# Reading an RNase H binder interface, change by change

The target was an RNase H type-1 domain-containing protein from the Patescibacteria group, and the sequence here may be just one domain of it. The site spanned helices, strands and loops, mixing charged and polar side chains with hydrophobic ones.

Target sequence: MNNSLSIFCDGGARGNPGPAASAFVVRDSTGKTLHKQGFYLGTATNNQAEYQAVIESLKWLLNNCKTDQLVNYYLDSLLVVNQLKGLYKIKDTILKLKYLEIKNLIESGKSNIANFIYIPREQNSPADELVNLTLNKANF

The starting minibinder, 67 residues with two helices: QPSYRSAEQLEGRISELRVDYRDMREDLETGAFSDPAERAGLRLMMRHFQEEIADLKRRLARVRAAQ

Predicted starting complex, target first:
Amino acid sequence: MNNSLSIFCDGGARGNPGPAASAFVVRDSTGKTLHKQGFYLGTATNNQAEYQAVIESLKWLLNNCKTDQLVNYYLDSLLVVNQLKGLYKIKDTILKLKYLEIKNLIESGKSNIANFIYIPREQNSPADELVNLTLNKANF
Amino acid sequence: QPSYRSAEQLEGRISELRVDYRDMREDLETGAFSDPAERAGLRLMMRHFQEEIADLKRRLARVRAAQ
């Protein structure tokens, strides 16, 4: 079965913390964009926005994905990828809560989350562009 | 990334990465991770952070020179 989804997530803040946004882009195995969405978060850190992008994409998967979809996540933060994979501890209390929400959403969902994959930020431009668009619409 | 166009944005990201790098270095130095594979992964992540900080500092210098 070659029918997998690729989800590109990004988050960013203007300041740390500062006005922040999350975004995700869903693509099928042919590279066709199936869905994309941005979320203004108010004040948050870059890392909080990255985690929230994963949360929002999992909510989308829960409502829209078939039970046998294989899903690969792509993020441009090596720290966040390693934390989501359980390869590095999470000390920040807010990030711990977001991590627990991610675990709960994965357990509630029917999709197979195959991996969280680090990519250079140049390869994450669709999600990054949507973060910036979301911040610009919020006048930041 | 298009979002890193100002000195302020670049300085903020560099600051965030430095805090995370210091935390990882403290974990390595204090023996918080004893497993050799975990320690190797931590050193790799720290090297990637050093490379990203260096790149962002070069971008910062270009932005400041253009102003």

All structures and effects below came from a structural model, so they are plausible predictions that no experiment has checked. Each design was made from, and compared with, the best one so far, called the parent. The first parent could not be placed on the target with confidence.

## 1. M24K

M24K, in the binder's first helix, was predicted to be harmless but brought no gain. The lysine only grazed target L79 and K89, and the methionine had no reliable contacts for comparison. The parent stayed.

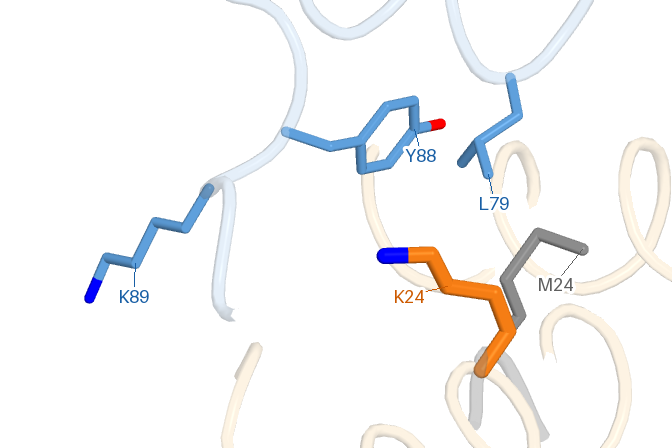
Binder M24K beside target L79, Y88 and K89, with the old side chain in gray, the new one in orange and target residues in blue. These views use one predicted model apiece and draw its polar contacts as dashes; some don't hold up in repeat predictions, and the text doesn't count them.

## 2. D20Y + D55W

D20Y + D55W ranked worse. An aspartate on each binder helix became a bulky aromatic, but the binder still had no settled position, so contacts could not explain the loss.

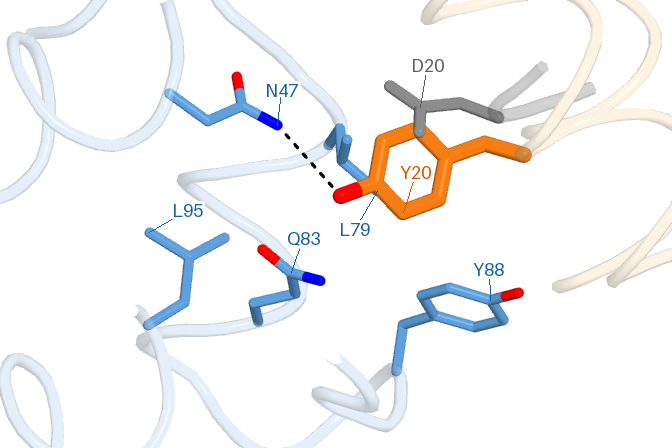
Binder D20Y with target N47, L79, Q83, Y88 and L95.

## 3. E16A + D27L

E16A + D27L was predicted to be harmful. Two acidic side chains on the first helix became hydrophobic. Placement was uncertain before and after, leaving the cause open.

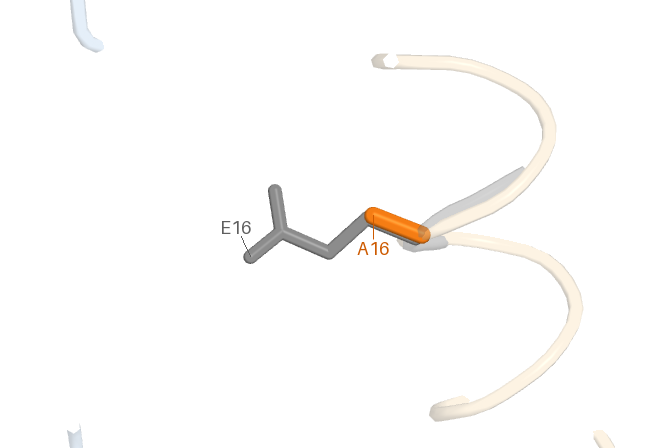
Binder E16A, with the old binder laid onto the new pose and no target residue near enough to draw.

## 4. M24S + M45S

M24S + M45S gave a predicted loss. Trading a methionine on each helix for serine removed nonpolar surface, though without a trustworthy pose no particular contact could be blamed.

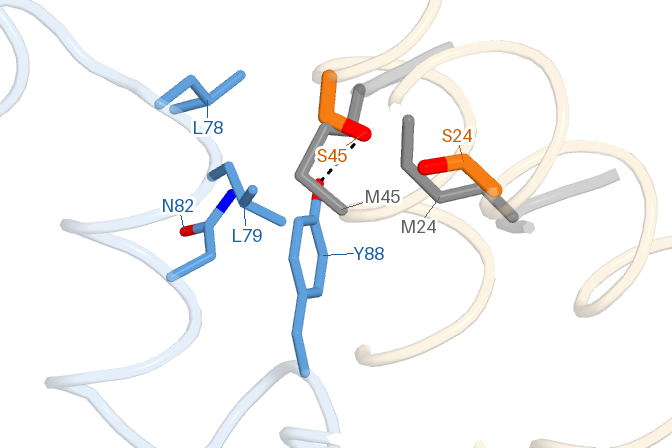
Binder M45S and M24S with target L78, L79, N82 and Y88.

## 5. E16N + M24F + H48Q

E16N + M24F + H48Q ranked worse. The first helix received a short amide and an aromatic ring, while the second lost a histidine. No dependable arrangement emerged to explain the result, and the starting design remained the parent.

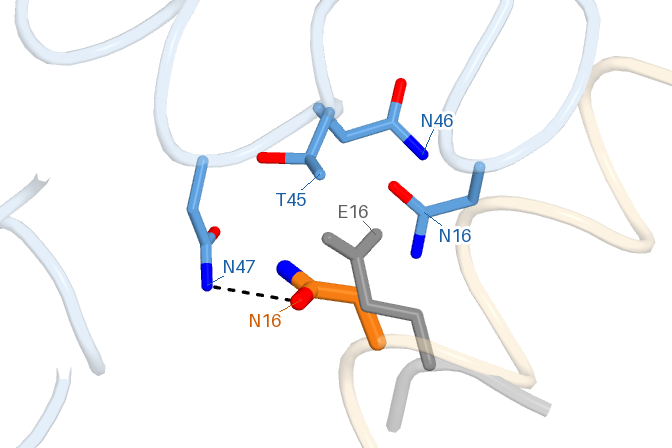
Binder E16N with target N16, T45, N46 and N47.

## 6. E8P + Q9R + G41L

E8P + Q9R + G41L was predicted to stabilize the complex greatly, and became the parent. The previously unplaced binder now had a defined pose. On its first helix, P8 rested against target R14 and formed a backbone-to-backbone hydrogen bond with target G15. Binder R9 also lay against target R14, making a salt bridge with D128 and a hydrogen bond to N132. On the second helix, binder L41 met target N82 and L87.

Each change had plausible merit: proline is often comfortable near the start of a helix, arginine complements an acidic neighbor, and leucine offers more packing surface and helix stability than glycine. Since they arrived together, none could take sole credit.

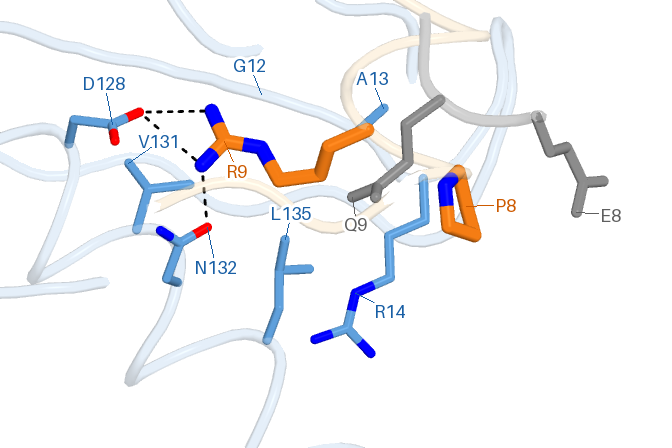
Binder Q9R and E8P with target residues including R14, D128 and N132.

## 7. D23P

D23P was predicted to destabilize the complex severely. Binder D23 had only brushed target K91, yet with proline the pose became uncertain. This position lay well inside the first helix, where proline's missing backbone hydrogen bond probably disrupted the structure.

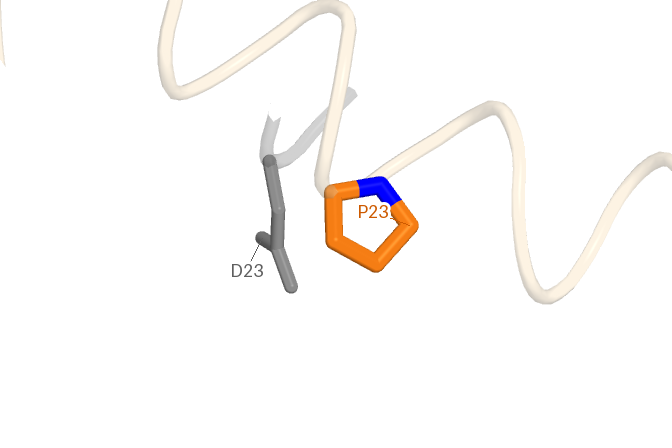
Binder D23P, with no target residue close enough to show.

## 8. S15H

S15H ranked about level with the parent and was not kept. The first-helix serine had scarcely reached target N16, whereas histidine hydrogen-bonded to it. The new bond may have done little more than replace one with water.

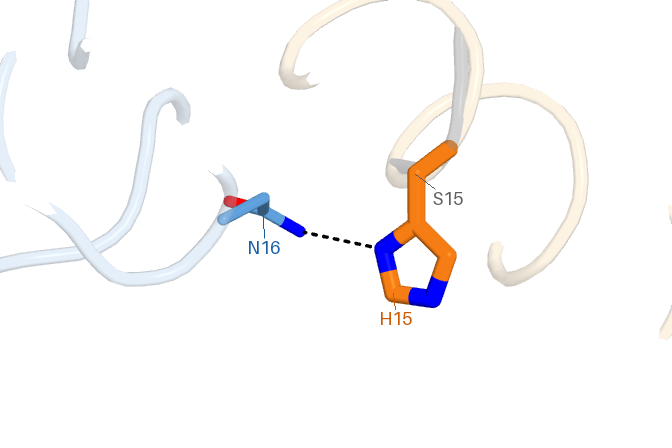
Binder S15H with target N16.

## 9. Y4R

Y4R was predicted to be harmless, leaving the parent in place. The backbone of binder Y4, in the opening loop, had hydrogen-bonded to target N132, while arginine found no lasting partner. That bond appeared dispensable.

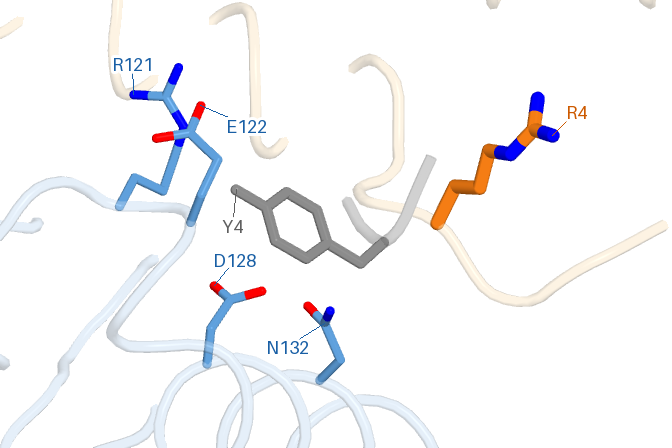
Binder Y4R with target R121, E122, D128 and N132.

## 10. E16Q

E16Q produced a large predicted gain and was carried forward. Binder E16, on the first helix, had nestled among target N16, N46 and N47, hydrogen-bonding to the backbone of the latter two and to the N47 side chain. Glutamine kept the packing and backbone bonds, but bonded to target N16 in place of the N47 side chain. A neutral amide of the same reach probably suited these asparagines because it avoided partly burying a charge.

Contacts shifted elsewhere too. The backbone of binder G12 gained a hydrogen bond to target N46, and binder R13 engaged target D76 through a salt bridge and a bond to its backbone. Binder R5 let go of target R121 and D128, and binder D55 lost its salt bridge with target R121.

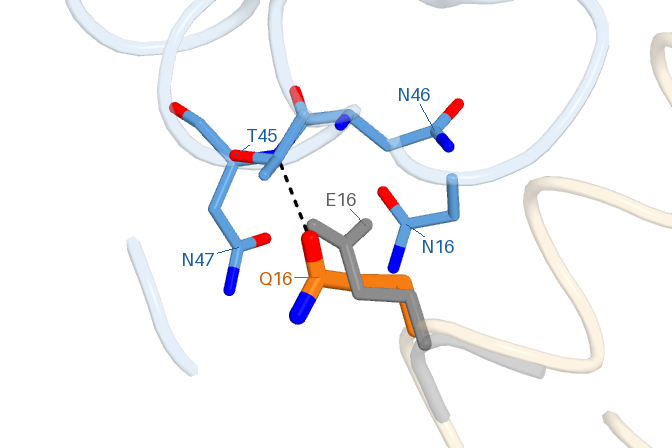
Binder E16Q with target N16, T45, N46 and N47.

## 11. S3L + R9Y + M45T

S3L + R9Y + M45T ranked far worse, and the binder could no longer be placed reliably. Its loop residue S3 had made no consistent contact, but R9 had held target R14, D128 and N132, despite lying near the like-charged target R121. On the second helix, binder M45 had fitted against target L78, L79, N82 and Y88. A short, polar threonine might fill that space poorly, although the three effects could not be separated.

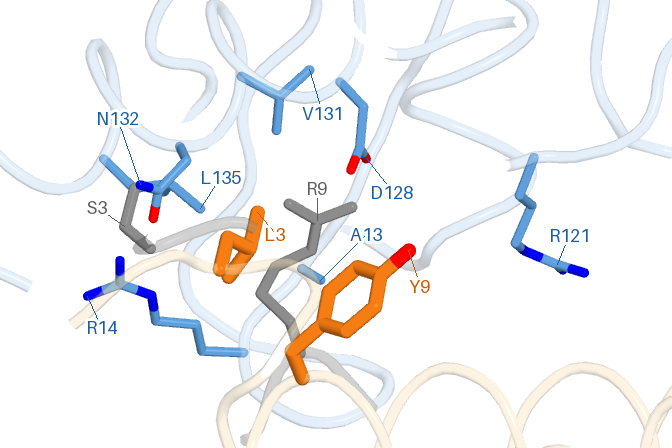
Binder R9Y and S3L with target residues including R14, R121, D128 and N132.

## 12. F33V + L42A

F33V + L42A was predicted to be helpful and became the parent. In the binder's connecting loop, F33 had touched target Y88 and K89, while valine touched only K89. On the second helix, alanine preserved leucine's contact with target Y88.

Binder E38 now settled against target Y88 and hydrogen-bonded to the K89 backbone, perhaps because the smaller side chains made room. The gain came despite lost hydrogen bonds from binder Q16 to target N16 and from binder D27 to target Y88.

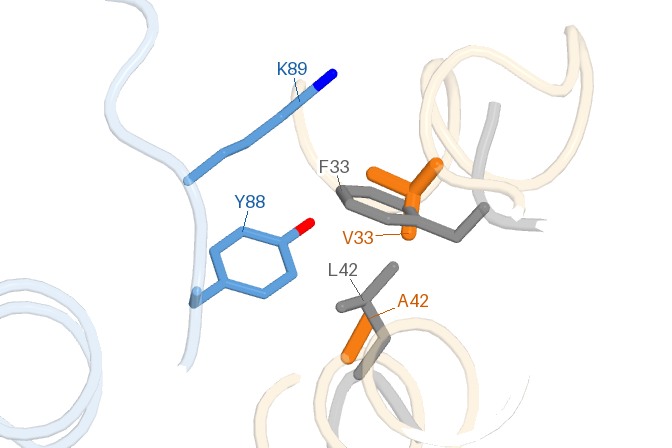
Binder F33V and L42A with target Y88 and K89.

## 13. R9M

R9M ranked about the same and was not adopted. Methionine gave up arginine's salt bridge with target D128 and hydrogen bond to N132, but kept the contact with target R14 and added G12, A13 and L135. New salt bridges joined binder R5 to target D10 and binder R13 to target E50. These gains may have balanced the losses.

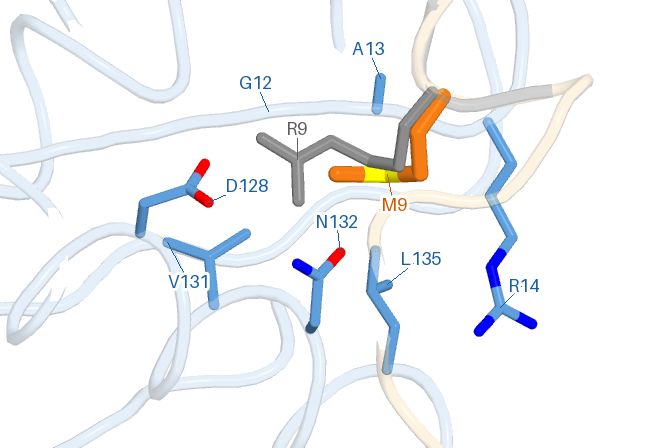
Binder R9M with target residues including G12, A13, R14, D128 and L135.

## 14. D27L

D27L brought a large predicted loss. The first-helix aspartate had formed salt bridges with target K89 and K91. Leucine still leaned on K91 but could pair with neither charge. Binder V33 and E38 also lost their hold on target K89, although binder Q16 regained its bond to target N16. The lysine pair seemed to need an acidic partner.

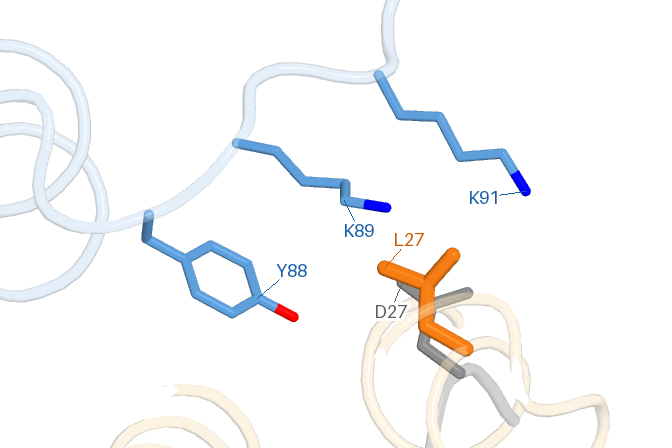
Binder D27L with target Y88, K89 and K91.

## 15. M24I

M24I was predicted to be harmless, and the parent was retained. Both side chains reached from the first helix to target Y88, suggesting that either hydrophobic shape could serve against the ring.

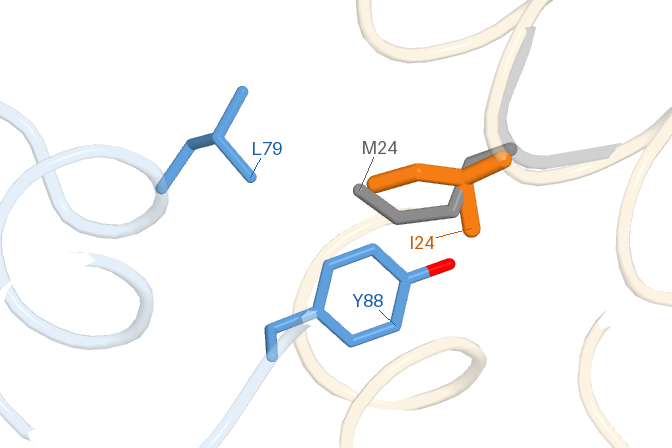
Binder M24I with target L79 and Y88.

## 16. L44A

L44A ranked alongside the parent without replacing it. The second-helix leucine had only skimmed target L78, and alanine made no persistent contact, so there was apparently little to lose.

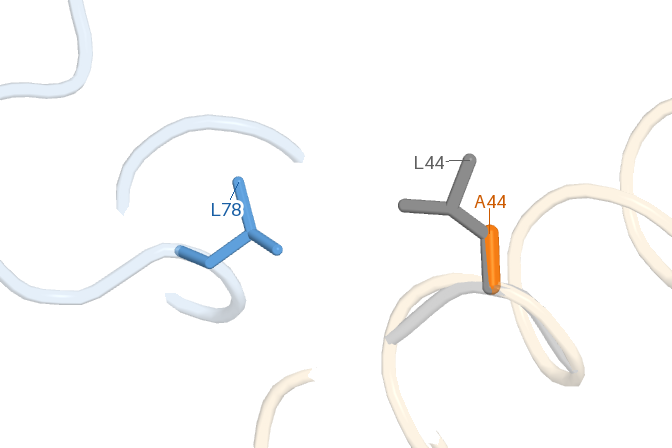
Binder L44A with target L78.

## 17. D27T + H48D + F49Y

D27T + H48D + F49Y was predicted to be very harmful and left no credible pose. Binder D27 had paired with target K89 and K91. On the second helix, binder H48 had contacted target L78 and hydrogen-bonded to Y118, while binder F49 had covered target L79. Losing the acid plausibly contributed, as in design 14, but the added charge and hydroxyl beside the target's leucines might also have hurt.

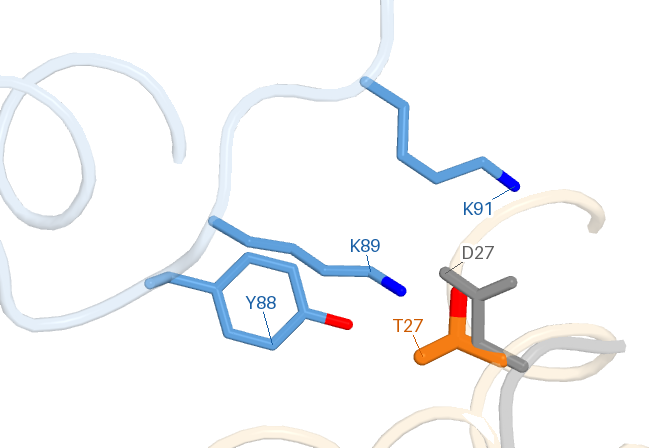
Binder D27T, with the variant laid onto the parent's pose, beside target Y88, K89 and K91.

## What this target wants from a binder

Design 12 was the best overall and ranked far better than the start. It carried E8P + Q9R + E16Q + F33V + G41L + L42A.

Final sequence: QPSYRSAPRLEGRISQLRVDYRDMREDLETGAVSDPAERALARLMMRHFQEEIADLKRRLARVRAAQ

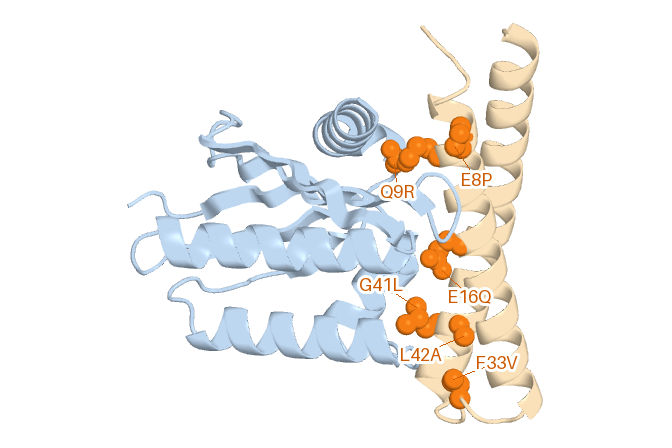
The final complex, with the target in pale blue, the binder in pale orange and side chains that differ from the start as orange spheres.

The predictions most clearly favored glutamine at binder position 16, among the target's asparagines, and aspartate at 27, facing target K89 and K91. Single changes supported both. Binder P8 and R9 covered target R14, with methionine serving about equally at 9, and binder R13 paired with target D76.

Around target L78, L79, L87 and Y88, the favored design used hydrophobic side chains at binder positions 24, 41, 45 and 49, with histidine at 48 reaching target Y118. Smaller residues at binder positions 33 and 42 were preferred as a pair. Most of this evidence came from grouped changes, so individual roles were less certain.

The predictions argued against proline deep in the first helix, removing the acid at binder position 27 and, more tentatively, making the second helix's contact face more polar. Changes at the binder's fringe, at positions 4, 15 and 44, made little predicted difference.